Side-chain changes in an antibody Fv modelled against a MerR-type helix-turn-helix protein

The target was an HTH merR-type domain-containing protein from Lactobacillaceae, possibly a single domain of it: MAYSIGQVAEKTGLSSYTLRYYDKEGLMPFVHRGNGGRREFTENDMDFVDLISCLKETGMSLKEIRDFVKYVNGRQYYFGRTISYV

The starting binder was an antibody Fv with these variable domains: VH: QVQLVQSGAEVKKPGASVKVSCKASGYTFTRYDIHWVRQAPGQGLEWMGTIDTEEGKANYAQKFQGRVSMTRDTSTSTVYMELSSLRYEDTAVYYCARGEGDDDDGEDPDFGDGFGYWGQGTLVTVSS VL: QSVLTQPASVSGSPGQSITISCTGTSSVNIGDSDVSWYQQHPGKAPKLMIYENNKRPSGVSSRFSGSKSGNTASLTISGLQAEDEADYYCFSILDPDRLVFGGGTKLTVL

In silico complex, binder last:
Amino acid sequence: MAYSIGQVAEKTGLSSYTLRYYDKEGLMPFVHRGNGGRREFTENDMDFVDLISCLKETGMSLKEIRDFVKYVNGRQYYFGRTISYV
Amino acid sequence: QVQLVQSGAEVKKPGASVKVSCKASGYTFTRYDIHWVRQAPGQGLEWMGTIDTEEGKANYAQKFQGRVSMTRDTSTSTVYMELSSLRYEDTAVYYCARGEGDDDDGEDPDFGDGFGYWGQGTLVTVSS
Amino acid sequence: QSVLTQPASVSGSPGQSITISCTGTSSVNIGDSDVSWYQQHPGKAPKLMIYENNKRPSGVSSRFSGSKSGNTASLTISGLQAEDEADYYCFSILDPDRLVFGGGTKLTVL
């Protein structure tokens, strides 16, 4: 279920360098670190990585992408709970 | 002691290719990215690309996309930069530099995303 | 032409302080990114002087300091010495495939 950063890089076609940059810039607030501090990605997280790449290709600023990801990530948690209440 | 040692100077004709090597020592090769930076005579520094030494995947500056290939050999701790379809304006000193380290164990990397260690440079001259 | 704008040259007398600026163009935001600074003497590889906006590597004189405010990073050299005469470049990562050096500043010590 959990993927390493190298596995995500292989599946998405991105470098681990790119993925670390995304994380450092706050574009991946959803990524969890497991034992030993290693990043762990879910299937949903990989879909988000692909979305981030698409948004960057459309010319969205780093700030705009960060705000979007925070909104969607917060809505994803909230949406999970909202599904319980909606 | 961290050290990056590059291959020697090259003279090439327009249209040819050049492959510059950069051998790393004194640290765990796969834990740090390597960047290639060039400098034409009398000009500033220009980033060309980054190679992820663990997976061997690269990111290239748009200007060089399609003409540059960066690879690595983990068994010799060496990275390579190949620039094809050489032009007179590709005459430059080419540097390798060690970039940001792997933070997968939760530790902050040395020097952040700064290039703390550089190769000595490789002069590539493109001349008829 | 770089999207990180530096003055082409600056000068100062021994013992004085000088500041070299590095400003992103209107479409380039370095306010949220890390800036590093490199010193280069003729014929030599660049040397990292400042990273993460204001940190000095071990072995770099405390006469060198960095700061950033808004979209402008600054390198300040106090107590100028003859050996400080060199080219200086700012650097930032704008995107995984867009890493940019400033155009460079030639520092002359008069």

The site centered on a target helix carrying Ser16, Tyr17, Thr18, Arg20, Tyr21, Lys24 and Glu25. Basic residues flanked it, with Arg33, Arg38 and Arg39 on strands and Lys56, Lys63 and Arg66 in a helical region that also held Leu62. Numbering is sequential along each chain, rather than by an antibody scheme, and residues without a chain label belong to the target.

All structures and binding effects described here were computed, not measured. Each trial was compared with the parent, meaning the best design up to that point.

In trial 1, heavy-chain D33W was predicted to be severely damaging. Heavy-chain Asp33, in CDR-H1, had rested against Tyr17, as had heavy-chain His35 and Thr50. The variant could not be placed reliably on the target, but a plausible explanation is that an indole ring was too large for this closely surrounded spot. The parent was kept.

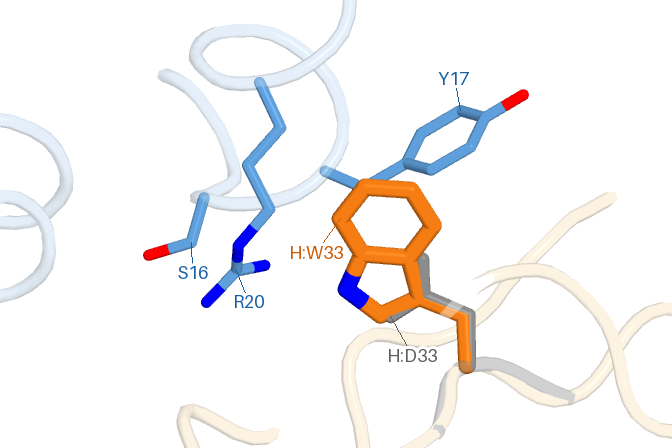
Heavy-chain D33W laid onto the parent's pose near Ser16, Tyr17 and Arg20, with the old side chain gray, the new one orange and target residues blue. In every panel, a dashed line is a polar contact in that particular model; some don't hold up in repeat predictions, and the text doesn't count them.

Trial 2 combined heavy-chain D103F/light-chain P96A, and predicted affinity was lower. In the parent, heavy-chain Asp103 of CDR-H3 formed salt bridges with Arg33 and Arg39, while light-chain Pro96 of CDR-L3 lay against Thr18 and Tyr21. The pair removed both a complementary charge and a rigid ring. The resulting binding mode was uncertain, and neither change could be blamed individually.

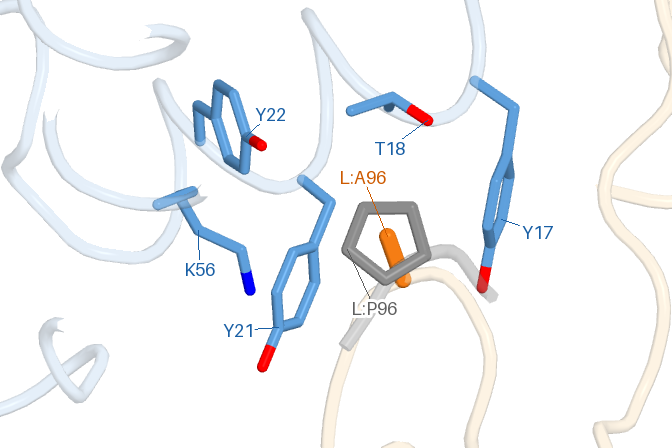
Light-chain P96A with Tyr17, Thr18, Tyr21, Tyr22 and Lys56.

Heavy-chain D113Y, in trial 3, was predicted to be advantageous. This CDR-H3 aspartate had formed a salt bridge with Lys24. The tyrosine instead lay along Tyr21, Lys24 and Glu25 and hydrogen-bonded to Glu25. Nearby, the backbone of heavy-chain Gly112 gained a hydrogen bond to Lys24 and heavy-chain Glu100 met Tyr17, although light-chain Asp32 lost its salt bridge with Arg66. Broad coverage of the helix, with a donor for Glu25, apparently outweighed the lost ion pairs. This variant became the parent.

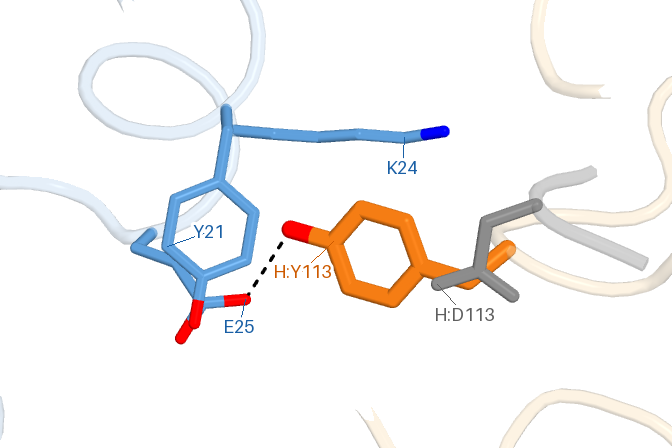
Heavy-chain D113Y with Tyr21, Lys24 and Glu25.

Trial 4 introduced light-chain D95N, which lowered predicted affinity. The CDR-L3 aspartate had paired with Lys56, whereas the asparagine only grazed Tyr21. Heavy-chain Asp33 also lost contact with Tyr17, and heavy-chain Asn59 lost its hydrogen bond to Thr18. Because the two side chains are nearly the same size, the result suggested that the negative charge contributed.

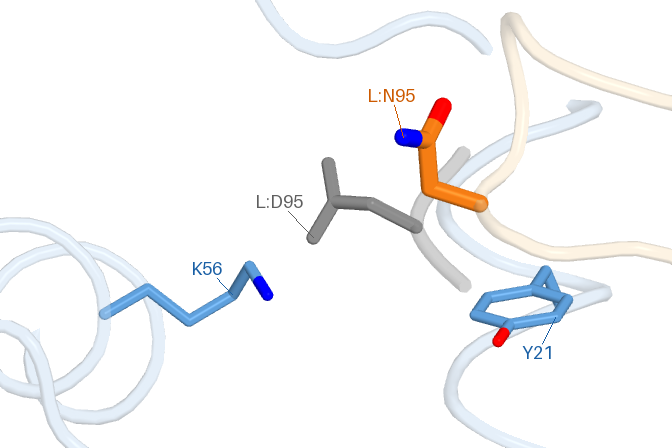
Light-chain D95N with Tyr21 and Lys56.

Light-chain D95T, in trial 5, was also predicted to be damaging. Threonine made no persistent contact with the target in place of the Lys56 salt bridge, and heavy-chain Glu55 lost a hydrogen bond to Ser16. A short, neutral side chain seemed a poor substitute for the carboxylate, and light-chain Asp95 was retained.

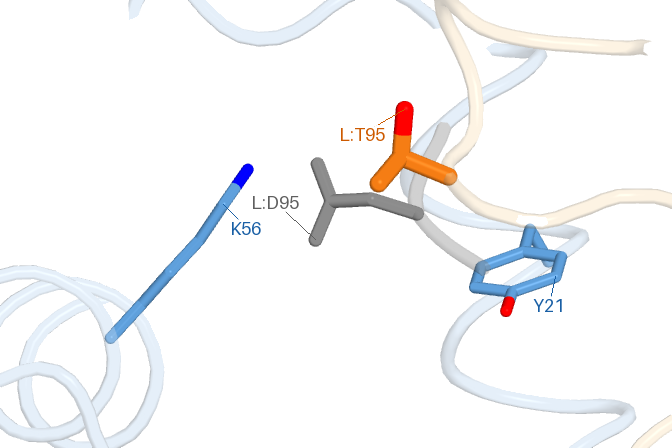
Light-chain D95T with Tyr21 and Lys56.

With light-chain L99Y in trial 6, predicted affinity was much lower. The CDR-L3 leucine had been only marginally in contact with Tyr17. No dependable model of the variant complex emerged, so crowding by the larger, rigid ring remained only a possible cause.

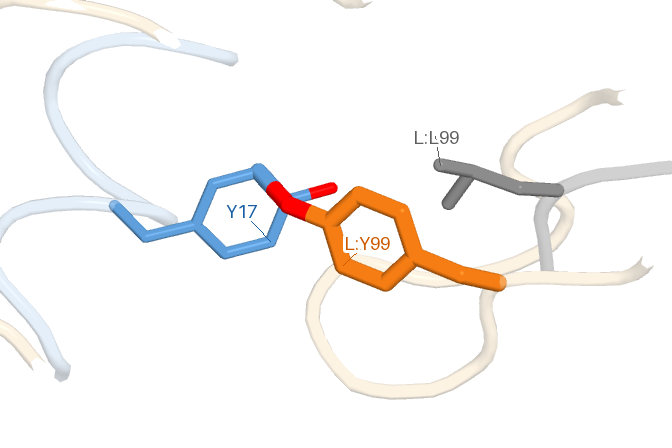
Light-chain L99Y with Tyr17.

Trial 7 tested light-chain D95E, and predicted affinity fell. Glutamate preserved the salt bridge with Lys56, but contacts shifted elsewhere. Heavy-chain Asn59 and Glu100 left Tyr17, and the heavy-chain Gly112 backbone released Lys24, which instead met heavy-chain Glu100 and Asp110. Charge alone therefore appeared insufficient at light-chain position 95. The extra methylene may have altered how the Fv sat on the helix.

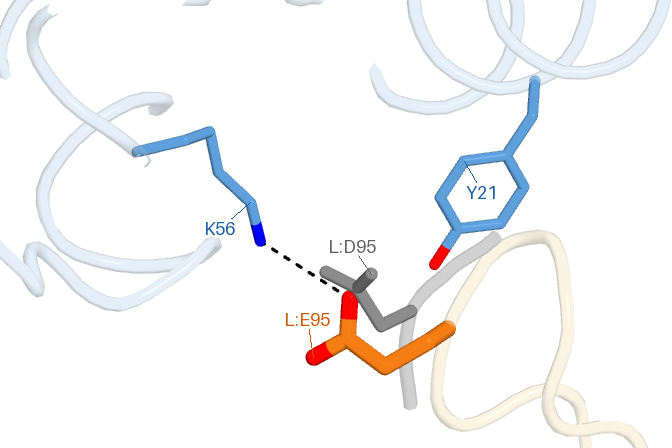
Light-chain D95E with Tyr21 and Lys56.

Heavy-chain D103Q was predicted to be tolerated in trial 8, with no clear gain or loss. In this parent the aspartate formed a salt bridge with Arg33. Glutamine instead hydrogen-bonded to the Gly36 backbone and leaned against Arg38, while heavy-chain Arg31 no longer sat near the like charge of Arg38. These adjustments seemed to offset the missing salt bridge. The change was not carried forward.

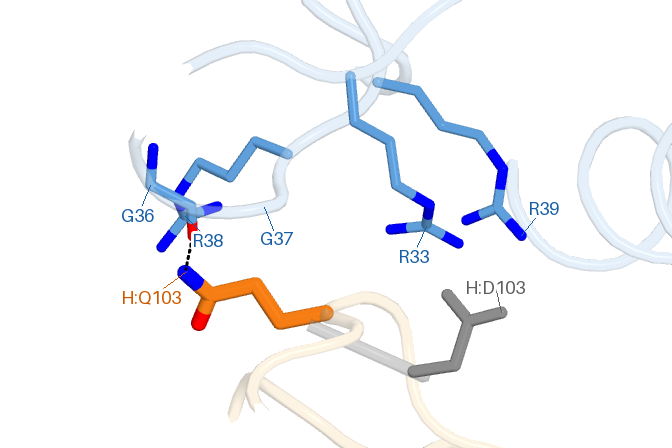
Heavy-chain D103Q with Arg33, Gly36, Gly37, Arg38 and Arg39.

In trial 9, heavy-chain Y113R left predicted affinity about the same. Arginine kept the tyrosine's contact with Tyr21 and replaced the hydrogen bond to Glu25 with a salt bridge. It no longer lay along Lys24, which paired with heavy-chain Glu100, and some contacts with Tyr17 were lost. An aromatic ring thus seemed dispensable if another long side chain could touch Tyr21 and donate to Glu25. The parent kept its tyrosine.

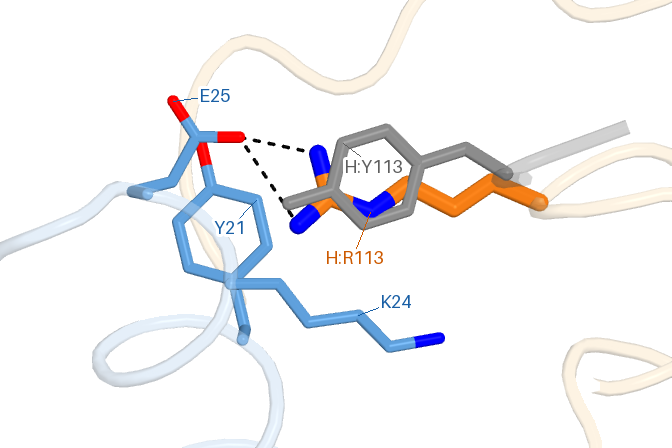
Heavy-chain Y113R with Tyr21, Lys24 and Glu25.

Heavy-chain Y113Q/light-chain P96Y, in trial 10, was predicted to be strongly damaging. Both original residues had touched Tyr21, with the tyrosine also reaching Lys24 and Glu25 and the proline Thr18. One side chain became shorter and the other much bulkier, and the variant's position on the target was unresolved. Their separate effects could not be determined.

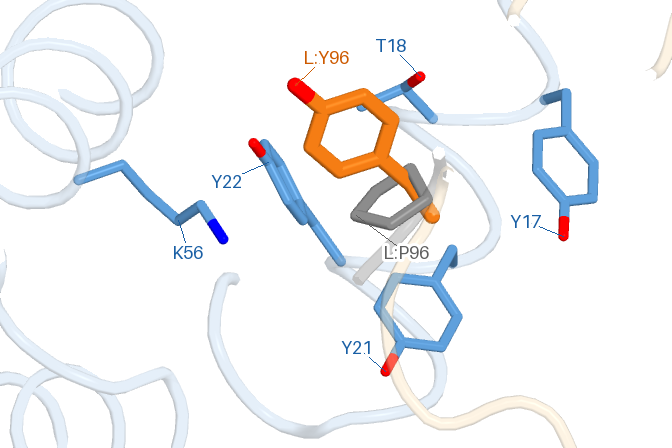
Light-chain P96Y with Tyr17, Thr18, Tyr21, Tyr22 and Lys56.

Trial 11 made the single change heavy-chain Y113I, and predicted affinity dropped sharply. No trustworthy binding mode was obtained. Isoleucine is short, branched and nonpolar, so it probably could not span Tyr21, Lys24 and Glu25 as tyrosine had, and it had no side-chain donor for Glu25.

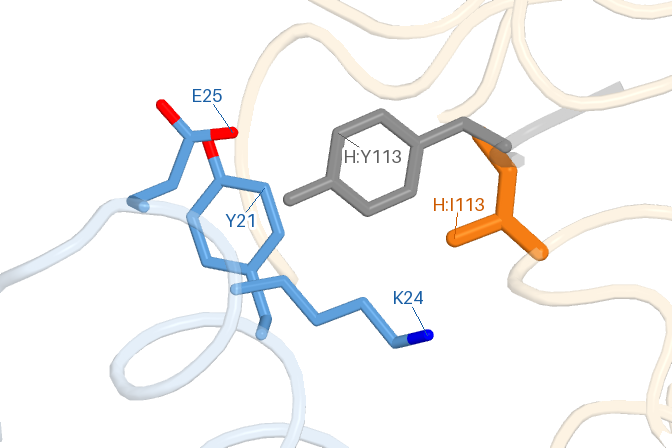
Heavy-chain Y113I with Tyr21, Lys24 and Glu25.

In trial 12, heavy-chain D104T/Y113I likewise gave much lower predicted affinity. Heavy-chain Asp104 of CDR-H3 had formed a salt bridge with Arg33 and touched Gly37, and threonine removed that charge. The complex was again poorly defined. Since heavy-chain Y113I alone had caused a large predicted loss, the trial revealed little about the threonine.

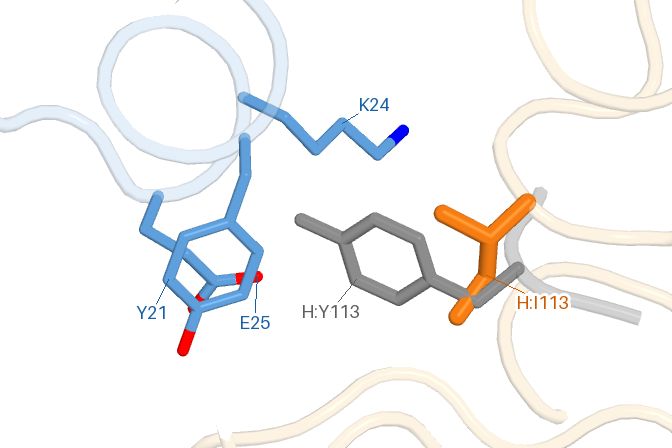
Heavy-chain Y113I, from the double variant, with Tyr21, Lys24 and Glu25.

Heavy-chain Y113F, in trial 13, was predicted to be damaging, though less so than isoleucine. Phenylalanine retained the ring but lacked the hydroxyl that could bond to Glu25. Its contacts could not be assigned with confidence. The comparison nevertheless suggested that the hydroxyl mattered and that the ring provided only part of the benefit.

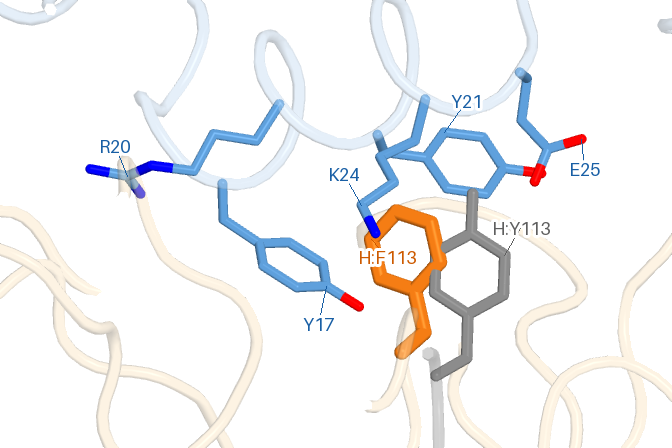
Heavy-chain Y113F with Tyr17, Arg20, Tyr21, Lys24 and Glu25.

For heavy-chain Y113A in trial 14, predicted affinity was far lower. Alanine removed both the ring that covered the helix and the donor for Glu25, and the Fv had no well-defined placement. The result was consistent with a preference for reach and a polar tip. Heavy-chain Tyr113 remained in the parent.

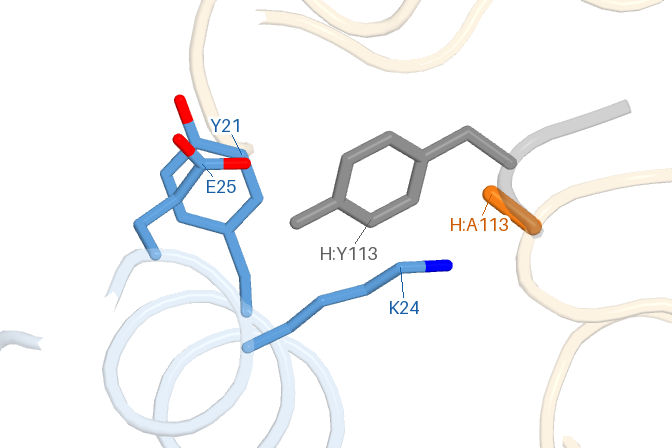
Heavy-chain Y113A with Tyr21, Lys24 and Glu25.

Trial 15 combined heavy-chain T53L/light-chain S33R, and predicted affinity was higher. Neither original residue had a lasting contact with the target, nor did the new leucine in CDR-H2. The new arginine in CDR-L1 hydrogen-bonded to Tyr21 and lay against Leu62, as its polar tip and long aliphatic stem allow. Heavy-chain Asp52 also gained contact with Ser16, while heavy-chain Glu100 left Tyr17. The arginine offered the more visible explanation, but neither change was tested alone, and an indirect effect of the leucine remained possible. Both entered the new parent.

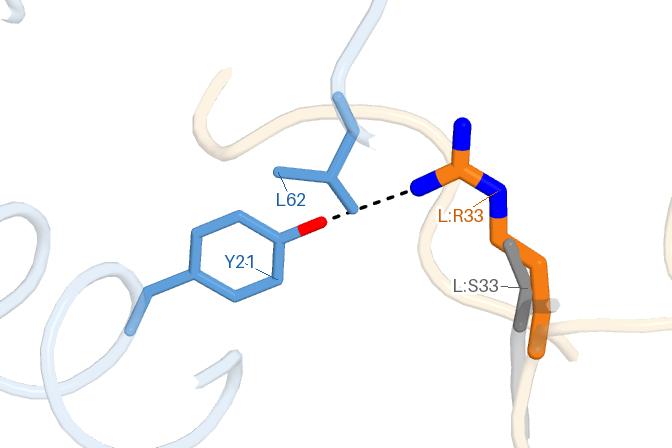
Light-chain S33R with Tyr21 and Leu62.

Heavy-chain E100N/Y113S, in trial 16, was predicted to be highly damaging. The CDR-H3 glutamate had formed a salt bridge with Lys24, whereas asparagine merely rested against Arg20 and Lys24. Serine kept none of the tyrosine's contacts with Tyr21, Lys24 and Glu25. Heavy-chain Asp110 took up Lys24, but light-chain Asp34 came near the like charge of Glu25, and heavy-chain Asn59 lost its bond to Thr18. The outcome fitted earlier results with short side chains at heavy-chain position 113, although the two changes could not be separated.

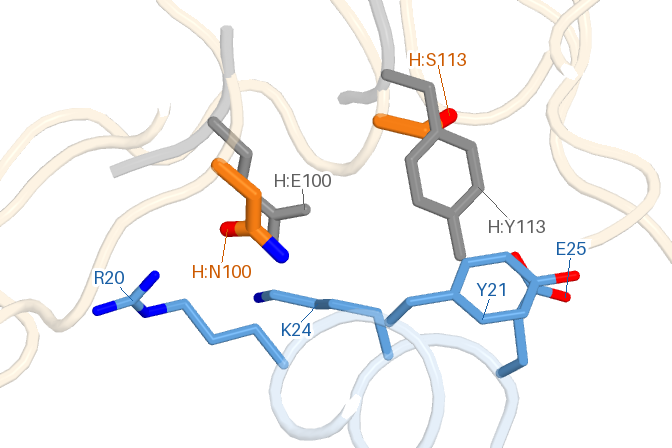
Heavy-chain E100N/Y113S with Arg20, Tyr21, Lys24 and Glu25.

Light-chain L99Q was predicted to be advantageous in trial 17. Where leucine had only brushed Tyr17, glutamine formed a hydrogen bond with it. Heavy-chain Glu100 also came to touch and hydrogen-bond with Tyr17, and the heavy-chain Asp103 backbone bonded to Arg33, while heavy-chain Asp52 lost its hydrogen bonds to Ser16. Taken with the tyrosine result in trial 6, this suggested room for a slender, flexible polar group but not a bulky ring. The variant became the parent.

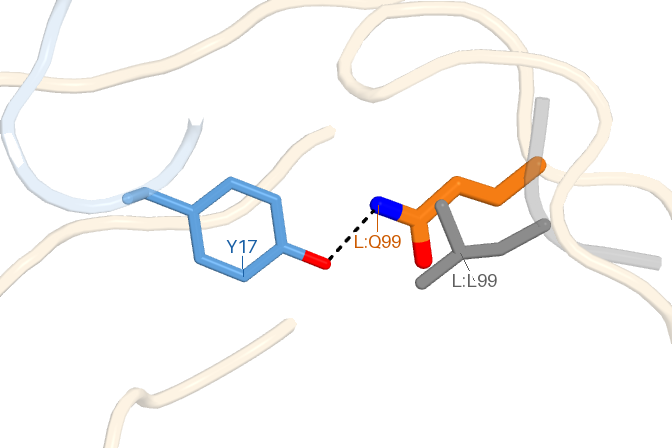
Light-chain L99Q with Tyr17.

In trial 18, heavy-chain G101P/light-chain P96H gave markedly lower predicted affinity. The CDR-H3 glycine had made a backbone hydrogen bond to Lys24, and the proline replacing it made no stable target contact. Histidine kept the contacts of light-chain Pro96 with Tyr17, Thr18 and Tyr21. Although light-chain Arg33 regained a hydrogen bond to Tyr21, the heavy chain lost the Asp103 salt bridge to the target's Arg39, the Asp104 backbone bond to the target's Arg38 and the Asn59 bond to the target's Thr18. Proline may have distorted CDR-H3, but a contribution from the histidine could not be excluded. The parent was kept.

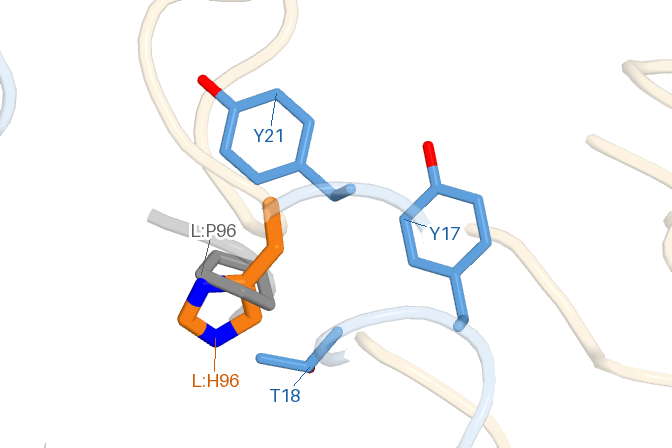
Light-chain P96H with Tyr17, Thr18 and Tyr21.

The best design overall came from trial 17 and carried heavy-chain T53L/D113Y and light-chain S33R/L99Q. Its predicted affinity was far higher than that of the starting Fv, and its interface was modelled with moderate confidence.

Its sequence was: VH: QVQLVQSGAEVKKPGASVKVSCKASGYTFTRYDIHWVRQAPGQGLEWMGTIDLEEGKANYAQKFQGRVSMTRDTSTSTVYMELSSLRYEDTAVYYCARGEGDDDDGEDPDFGYGFGYWGQGTLVTVSS VL: QSVLTQPASVSGSPGQSITISCTGTSSVNIGDRDVSWYQQHPGKAPKLMIYENNKRPSGVSSRFSGSKSGNTASLTISGLQAEDEADYYCFSILDPDRQVFGGGTKLTVL

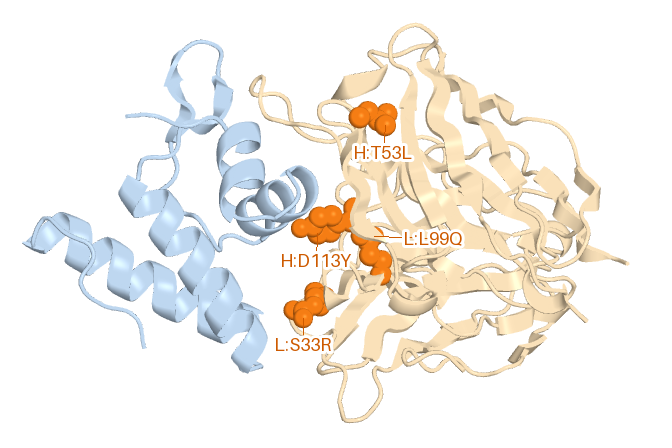
The whole final complex, with the target pale blue, the binder pale orange and the side chains that differ from the start as orange spheres.

Overall, the predictions favored close coverage of the target's Tyr17 and Tyr21, supported by well-placed polar groups. Heavy-chain position 113 was best served by a long side chain that touched Tyr21 and donated to Glu25, with tyrosine and arginine about equal. At Tyr17, light-chain Gln99 supplied a hydrogen bond alongside heavy-chain Glu100, while heavy-chain Asp33, His35 and Thr50 and light-chain Pro96 enclosed the ring. Light-chain Arg33 extended the interface to Leu62, although its benefit was seen only together with heavy-chain Leu53.

Acidic side chains met the surrounding basic residues. Light-chain position 95 favored aspartate opposite Lys56, and heavy-chain Asp33 and Asp52 paired with Arg20. Heavy-chain Asp103 and Asp104 engaged the target's Arg33, Arg38 and Arg39, though glutamine was tolerated in place of heavy-chain Asp103.

The predictions argued against large aromatic rings at heavy-chain position 33 and light-chain position 99, against short or purely nonpolar side chains at heavy-chain position 113, and against neutralizing or lengthening light-chain Asp95. Less firmly, because they were changed only in damaging pairs, heavy-chain Glu100, Gly101 and Asp104 and light-chain Pro96 appeared best left in place.